Side-chain preferences of a nanobody against a Geobacteraceae PAS domain protein

Our target was a PAS domain-containing protein from Geobacteraceae, with this sequence: MSVIEVSEEIRRNFHLFWDNFPSAVTLVYKDRTIVEANTVALQQGYPVGTKCVELGEKKHHAGCRANVALREKKGVREVGYYDFLDKVIDGYWVPLAGSEDLYVHFGIDITDYAADRMFPAKAGSECDSCSCSCG

The starting binder was a nanobody of 121 residues: QVQLQESGGGLVQPGGSLRLSCAASGFTIGNAYMYWVRQAPEKGLEWVSVIIWESGSTYYADSVKGRFTVSRDNAKNTLYLQMNSLKPEDAAQYYCAKVSYDDKGRLHSVRGQGTQVTVSS

Computed backbone of the complex, before any changes:
Amino acid sequence: MSVIEVSEEIRRNFHLFWDNFPSAVTLVYKDRTIVEANTVALQQGYPVGTKCVELGEKKHHAGCRANVALREKKGVREVGYYDFLDKVIDGYWVPLAGSEDLYVHFGIDITDYAADRMFPAKAGSECDSCSCSCG
Amino acid sequence: QVQLQESGGGLVQPGGSLRLSCAASGFTIGNAYMYWVRQAPEKGLEWVSVIIWESGSTYYADSVKGRFTVSRDNAKNTLYLQMNSLKPEDAAQYYCAKVSYDDKGRLHSVRGQGTQVTVSS
């Protein structure tokens, strides 16, 4: 196992800031090991010390965005539709200032506020519109 | 130097109970995230429960909520998993694991050898 170092100060500050946040938030090392988790993330079964791939999630999209965030040293935001959930998630990968190796990751469910264009068109939906107004 | 030794597995009838123990040495369990995970034949590892070192809060996988209780005895440096209302799908090798940080902030993760739980109809 590669050596992962996270200072006590960073770990304390993560919990100070995020433990009361109402969605799951993880502090993640560049190899995708979860190194801290806020209260909601712990309640949802995000085990500290485990890589994301070991959690049964096979979505490598988060990996690409995390790599961009760490390489460019800038937060990355990506809104996407997740067909397994039928949800639009506002996702964030936020590298820690002064760190080459750590980022904060969380997503906010914004399905109720998402524009129609964020959902794949269903077969038949435009047919219904045409049948109502086709001239 | 860090060691975890599970015990208390065995054969039990459906609906029965078992209590697993995990004796720790070389570190203080009150200073670590302590987990139970399990592995059934030809399956991957499944998270079962955690106890959080700071608060003592406990959390469980949905498949075991209400039936399993994790606890620790800091004086005996021992983690426990009380398993009630056991089902055939609970049959697995059960492991305890610790995750902690040393004085230099280095992450350490250790897992024991496991103890077998068998549920026979």

All the structures and binding outcomes I'll describe came from computation, and none was measured. Residues are numbered sequentially along each chain, not by an antibody scheme.

Let's begin with the site. The binder's CDR3 loop ran alongside the target strand from Ile4 to Val6 and reached target Arg11 and Val35. CDR1 met target Glu36 and the loop at Pro47 and Val48, while CDR2 rested against the target helix carrying Leu42 and Gln43. In each round, a script edited the best design so far.

Round 1. The first edit was Y101S, in CDR3. The tyrosine lay against target Val6 and Arg11 and hydrogen-bonded to the backbone of target Val35. Against the starting design, Y101S likely lost on binding, by a wide margin. The variant had no reliable pose, but serine is presumably too short to fill that space or reach that backbone.

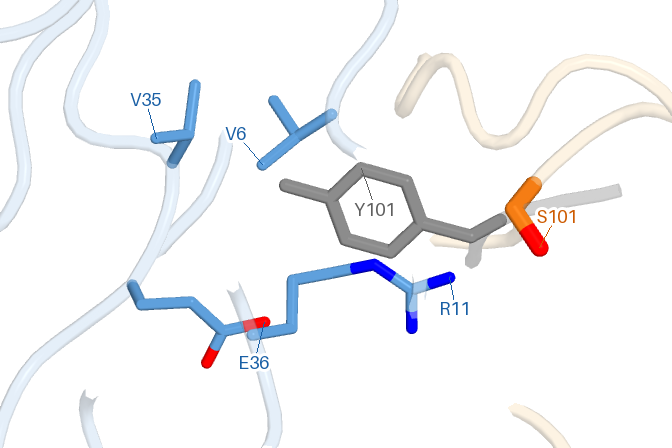
Y101S laid onto the earlier design's pose, with the old side chain gray, the new one orange, and target Val6, Arg11, Val35 and Glu36 blue. Only one of the repeated predictions is pictured each time, with dashes for its possible hydrogen bonds; only those that persist from model to model count as bonds in the text.

Round 2. Y59I changed a CDR2 tyrosine that rested on target Leu42 and Gln43. The edit was predicted to leave a poorer binder, so the starting design stayed. The new contacts could not be placed with confidence. My inference is that a broad ring covered this helix surface better than a short, branched side chain.

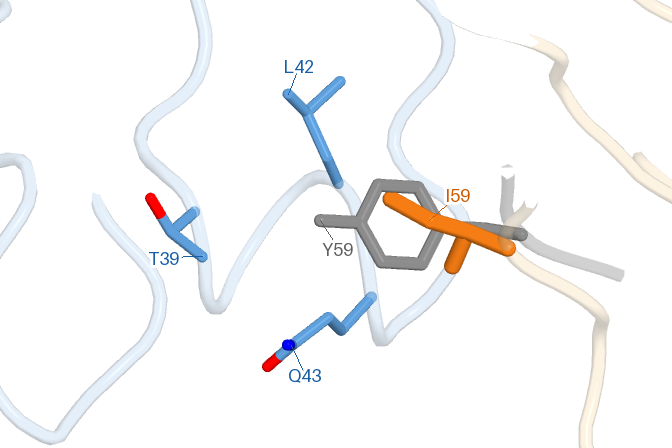
Y59I beside target Thr39, Leu42 and Gln43.

Round 3. R106K exchanged one positive residue for another in CDR3, where the arginine touched target Val3 and Glu5. Compared with the best design so far, the variant showed essentially no change in predicted affinity and was not kept. Lysine touched the same residues, and binder Leu107 picked up a contact with target Val35. Apparently either long side chain could serve here.

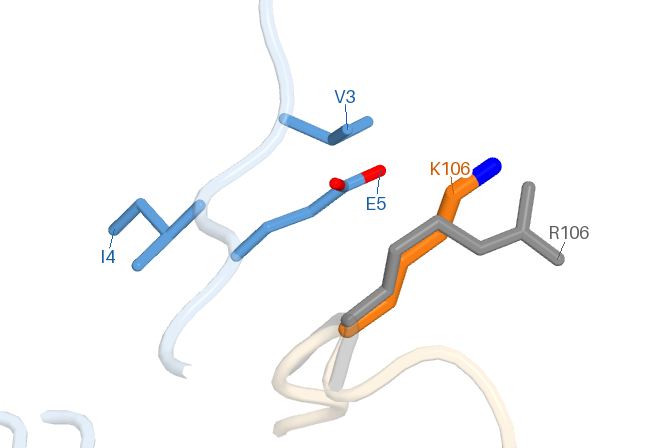
R106K beside target Val3, Ile4 and Glu5.

Round 4. V99Y and L107Y came together in CDR3. Val99 sat against target Val48 and Gly49, while Leu107 met target Ile4 through both packing and a backbone-to-backbone hydrogen bond. On the prediction, I'd call the pair a heavy loser for binding, and it was dropped. No dependable pose emerged. The rings may have crowded the interface, though we can't divide the blame between them.

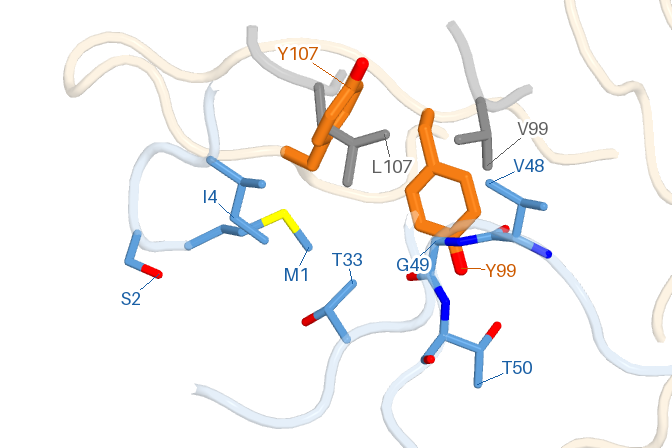
V99Y and L107Y laid onto the earlier design's pose, with target Met1, Ser2, Ile4, Thr33, Val48, Gly49 and Thr50.

Round 5. Next came I52R in CDR2 with V99A in CDR3. Ile52 touched target Leu42, and Val99 touched target Val48 and Gly49. Our calculations indicated that the pair favored complex formation, and both edits were carried forward. Arg52 still met Leu42, while Ala99 kept only Val48. Elsewhere, binder Tyr33 reached target Leu42, and the binder's framework Leu45 gained packing and a backbone hydrogen bond with target Glu54. Perhaps the binder settled a little differently, but neither edit was tested alone.

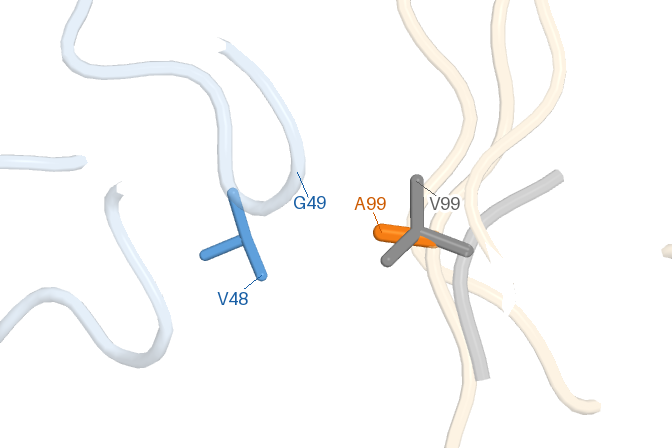
V99A beside target Val48 and Gly49.

Round 6. On this new background, Y59I was paired with R106A. Tyr59 lay on target Leu42 and Gln43, and Arg106 on target Val3 and Glu5. The computed outcome for engagement of the target was a large loss, and neither edit stayed. Ile59 still reached both helix residues, whereas Ala106 only grazed target Val3, Ile4 and Glu5. Thinner packing along the strand may have added to the cost of removing the ring.

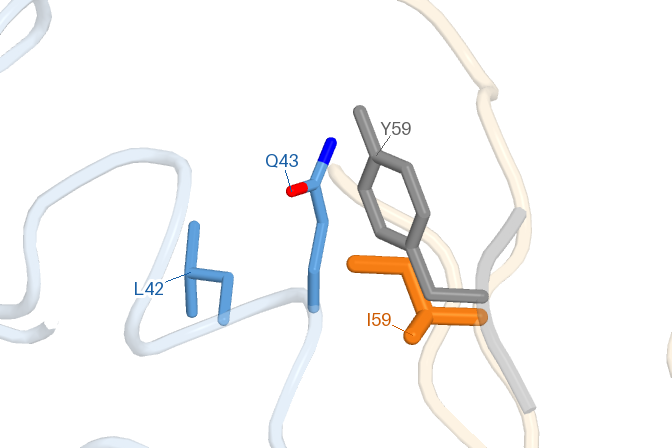
Y59I beside target Leu42 and Gln43.

Round 7. Y101K and L107W both fell in CDR3. Tyr101 contacted target Val6, Arg11 and the Val35 backbone, and Leu107 paired with target Ile4. Against the best design so far, the combination likely lost badly on binding, and it was set aside. Its pose was too uncertain to interpret. Lysine could have been repelled by target Arg11, and tryptophan could have been too bulky, but the effects weren't separated.

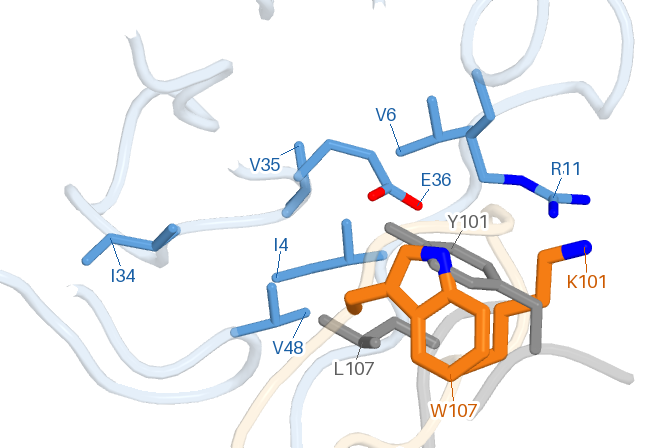
Y101K and L107W laid onto the earlier design's pose, with target Ile4, Val6, Arg11, Ile34, Val35, Glu36 and Val48.

Round 8. Y59D put an aspartate where the binder's tyrosine covered target Leu42 and Gln43. It was predicted to make a much poorer binder, so the tyrosine remained. There was no trustworthy pose to inspect, but a short, charged side chain would be expected to make a poor partner for a hydrophobic leucine.

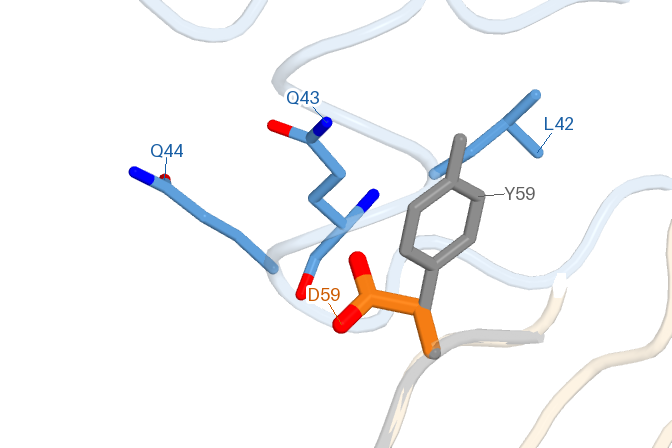
Y59D laid onto the earlier design's pose, with target Leu42, Gln43 and Gln44.

Round 9. Y59V replaced the same ring, over target Leu42 and Gln43, with a small hydrophobic group. Compared with the best design so far, this variant showed a large loss of modelled affinity and was discarded. Valine touched Gln43 but missed Leu42, and binder Trp47 lost its contact with target Gln44. Taken with isoleucine and aspartate, this suggested that the position needed the ring's reach and breadth, beyond simple hydrophobicity.

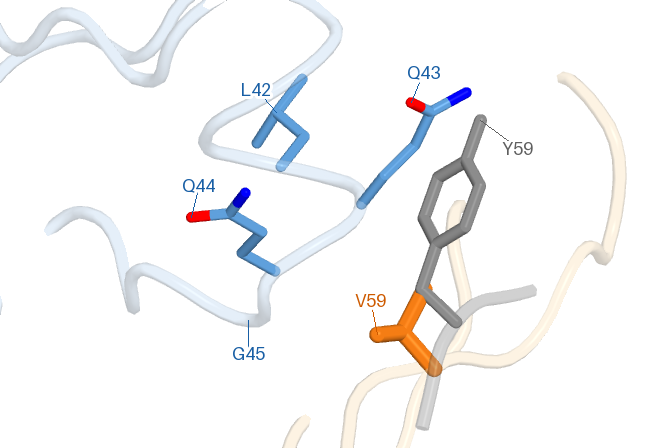
Y59V beside target Leu42, Gln43, Gln44 and Gly45.

Round 10. A99W changed the CDR3 alanine that sat against target Val48. Going by the calculation, I'd call it a big loser for binding, and alanine stayed. The variant could not be placed reliably. Space beside this target loop was probably tight, which would also fit the results of the pairs containing V99Y and V99A.

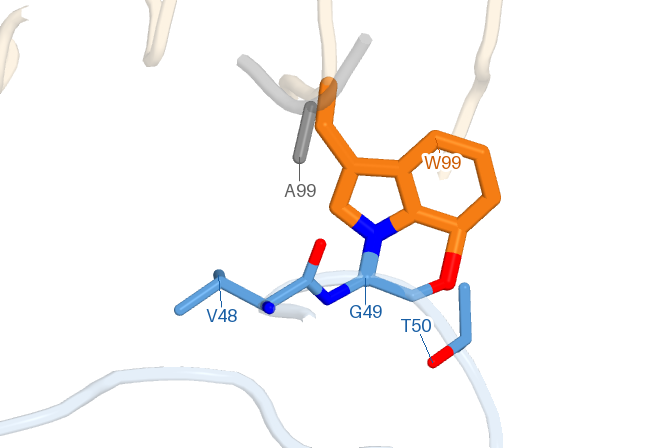
A99W beside target Val48, Gly49 and Thr50.

Round 11. G105N added a side chain to a CDR3 glycine whose backbone hydrogen-bonded to that of target Val6. Our calculations indicated that the edit favored the complex, and it joined the best design so far. Asparagine preserved the backbone bond, leaned on target Ser7 and hydrogen-bonded to target Arg11. Binder Arg52 also gained a salt bridge to target Asp19, and binder Leu107 reached target Val35, while binder Leu45 let go of target Glu54 and Gly56. The amide plausibly helped by adding a polar contact without disturbing the strand pairing.

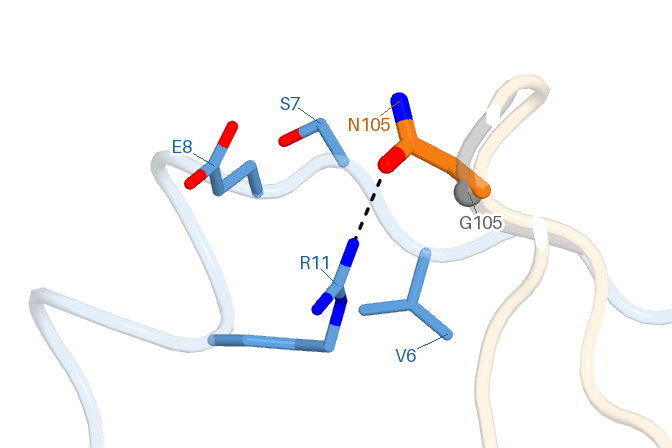
G105N beside target Val6, Ser7, Glu8 and Arg11.

Round 12. Y35L took us to CDR1, where the tyrosine lay against target Pro47 and Val48 and hydrogen-bonded to the Val48 backbone. The predicted outcome for target engagement was a loss, and the edit was left behind. Leucine retained only the Pro47 contact. Being shorter and lacking a hydroxyl, it probably couldn't replace the tyrosine's hold on that loop.

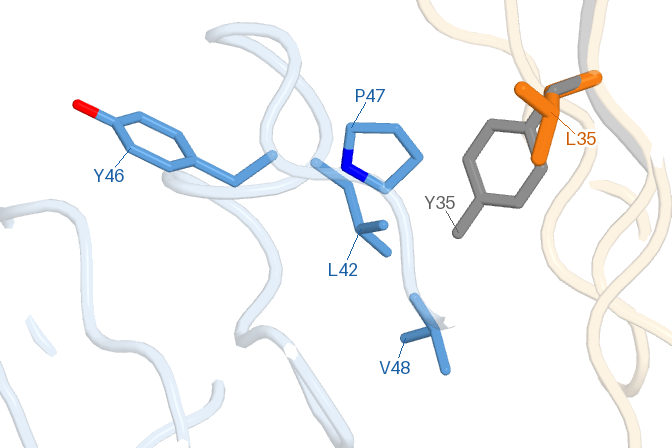
Y35L beside target Leu42, Tyr46, Pro47 and Val48.

Round 13. W53P changed a CDR2 tryptophan that had no consistent contact with the target. Against the best design so far, it was predicted to win on binding, and it was carried forward. Proline made no lasting contact either, so the contacts didn't explain the result. It may have restrained the loop next to binder Arg52, but that is conjecture.

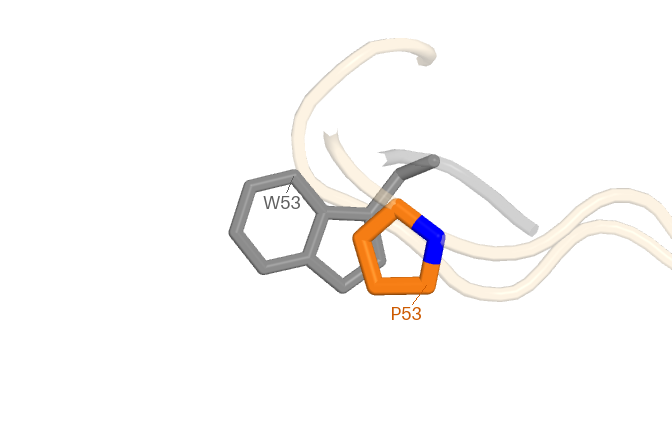
W53P, with no target residue close enough to be drawn.

Round 14. Y33I in CDR1 came with R106Y in CDR3. Tyr33 hydrogen-bonded to target His15 and Glu36 and rested on target Leu42 and Val48, while Arg106 touched target Val3. The pair was predicted to leave binding about unchanged and was not adopted. Ile33 only brushed Leu42, whereas Tyr106 covered target Val3 and Glu5. Binder Arg52 lost its salt bridge, and binder Tyr59 lost target Thr39 and Leu42. In exchange, binder Tyr35 reached Leu42, and binder Leu45 regained backbone bonds to target Glu54 and Gly56. Gains and losses may have cancelled.

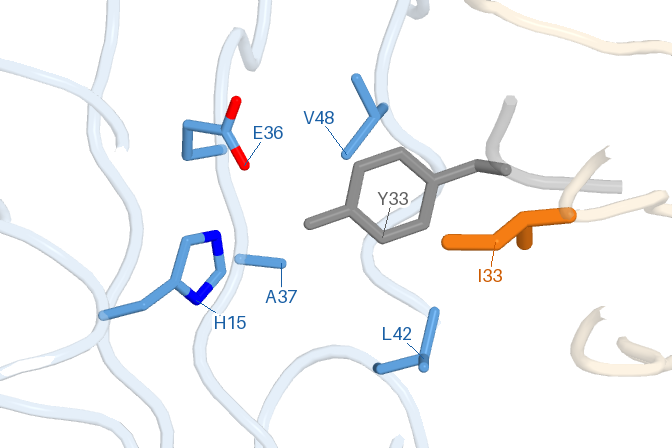
Y33I beside target His15, Glu36, Ala37, Leu42 and Val48.

Round 15. R52H in CDR2 was combined with L107Y in CDR3. Arg52 had a hydrogen bond to target His15, a salt bridge to target Asp19 and contact with target Leu42. Leu107 paired with the backbone of target Ile4 and nestled against that residue and target Val35. The variant showed a steep drop in computed affinity and was rejected. Without a reliable pose, I can only suggest that histidine lacked arginine's reach and charge, that tyrosine crowded the strand, or both.

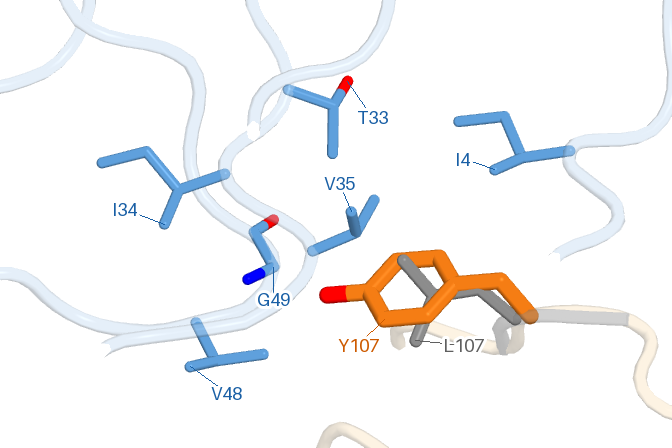
L107Y beside target Ile4, Thr33, Ile34, Val35, Val48 and Gly49.

The best design overall came from round 13. It carried I52R, W53P, V99A and G105N, had a confidently modelled interface, and was predicted to bind far better than the start.

Here is its sequence: QVQLQESGGGLVQPGGSLRLSCAASGFTIGNAYMYWVRQAPEKGLEWVSVIRPESGSTYYADSVKGRFTVSRDNAKNTLYLQMNSLKPEDAAQYYCAKASYDDKNRLHSVRGQGTQVTVSS

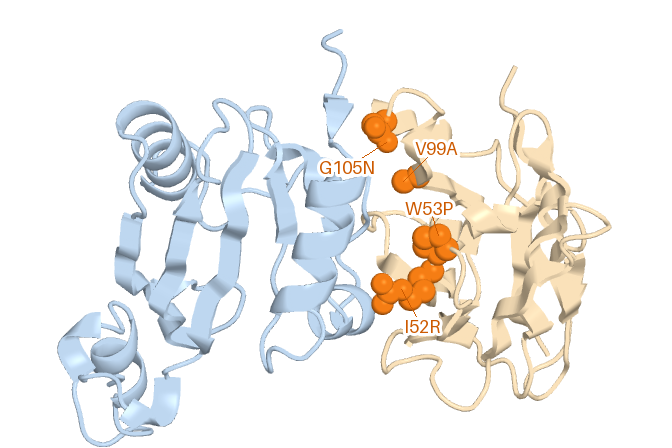
The whole final complex, with the target pale blue, the binder pale orange and the side chains that differ from the start as orange spheres.

So what did this target want from a binder? Along the target's Ile4 to Val6 strand, the predictions favored backbone pairing through binder positions 105 and 107, with asparagine at 105 to reach target Arg11. They also favored three binder tyrosines: Tyr101 against target Val6 and Arg11, Tyr59 across the helix at target Leu42, and Tyr35 on the loop at target Val48. A small residue at binder position 99 and a long, positive arginine at 52 were favored as a pair, with the arginine ending up at target His15 and Asp19. Proline was preferred to tryptophan at 53, without any steady contact.

Binder position 106 tolerated lysine, and Tyr33, for all its contacts, could give way to isoleucine when tyrosine came in at 106. The predictions argued against shrinking the tyrosines at 35, 59 or 101, and against bulk at 99. I'd also keep leucine at 107, since every variant with an aromatic residue there was predicted to bind far worse, though each carried a second edit.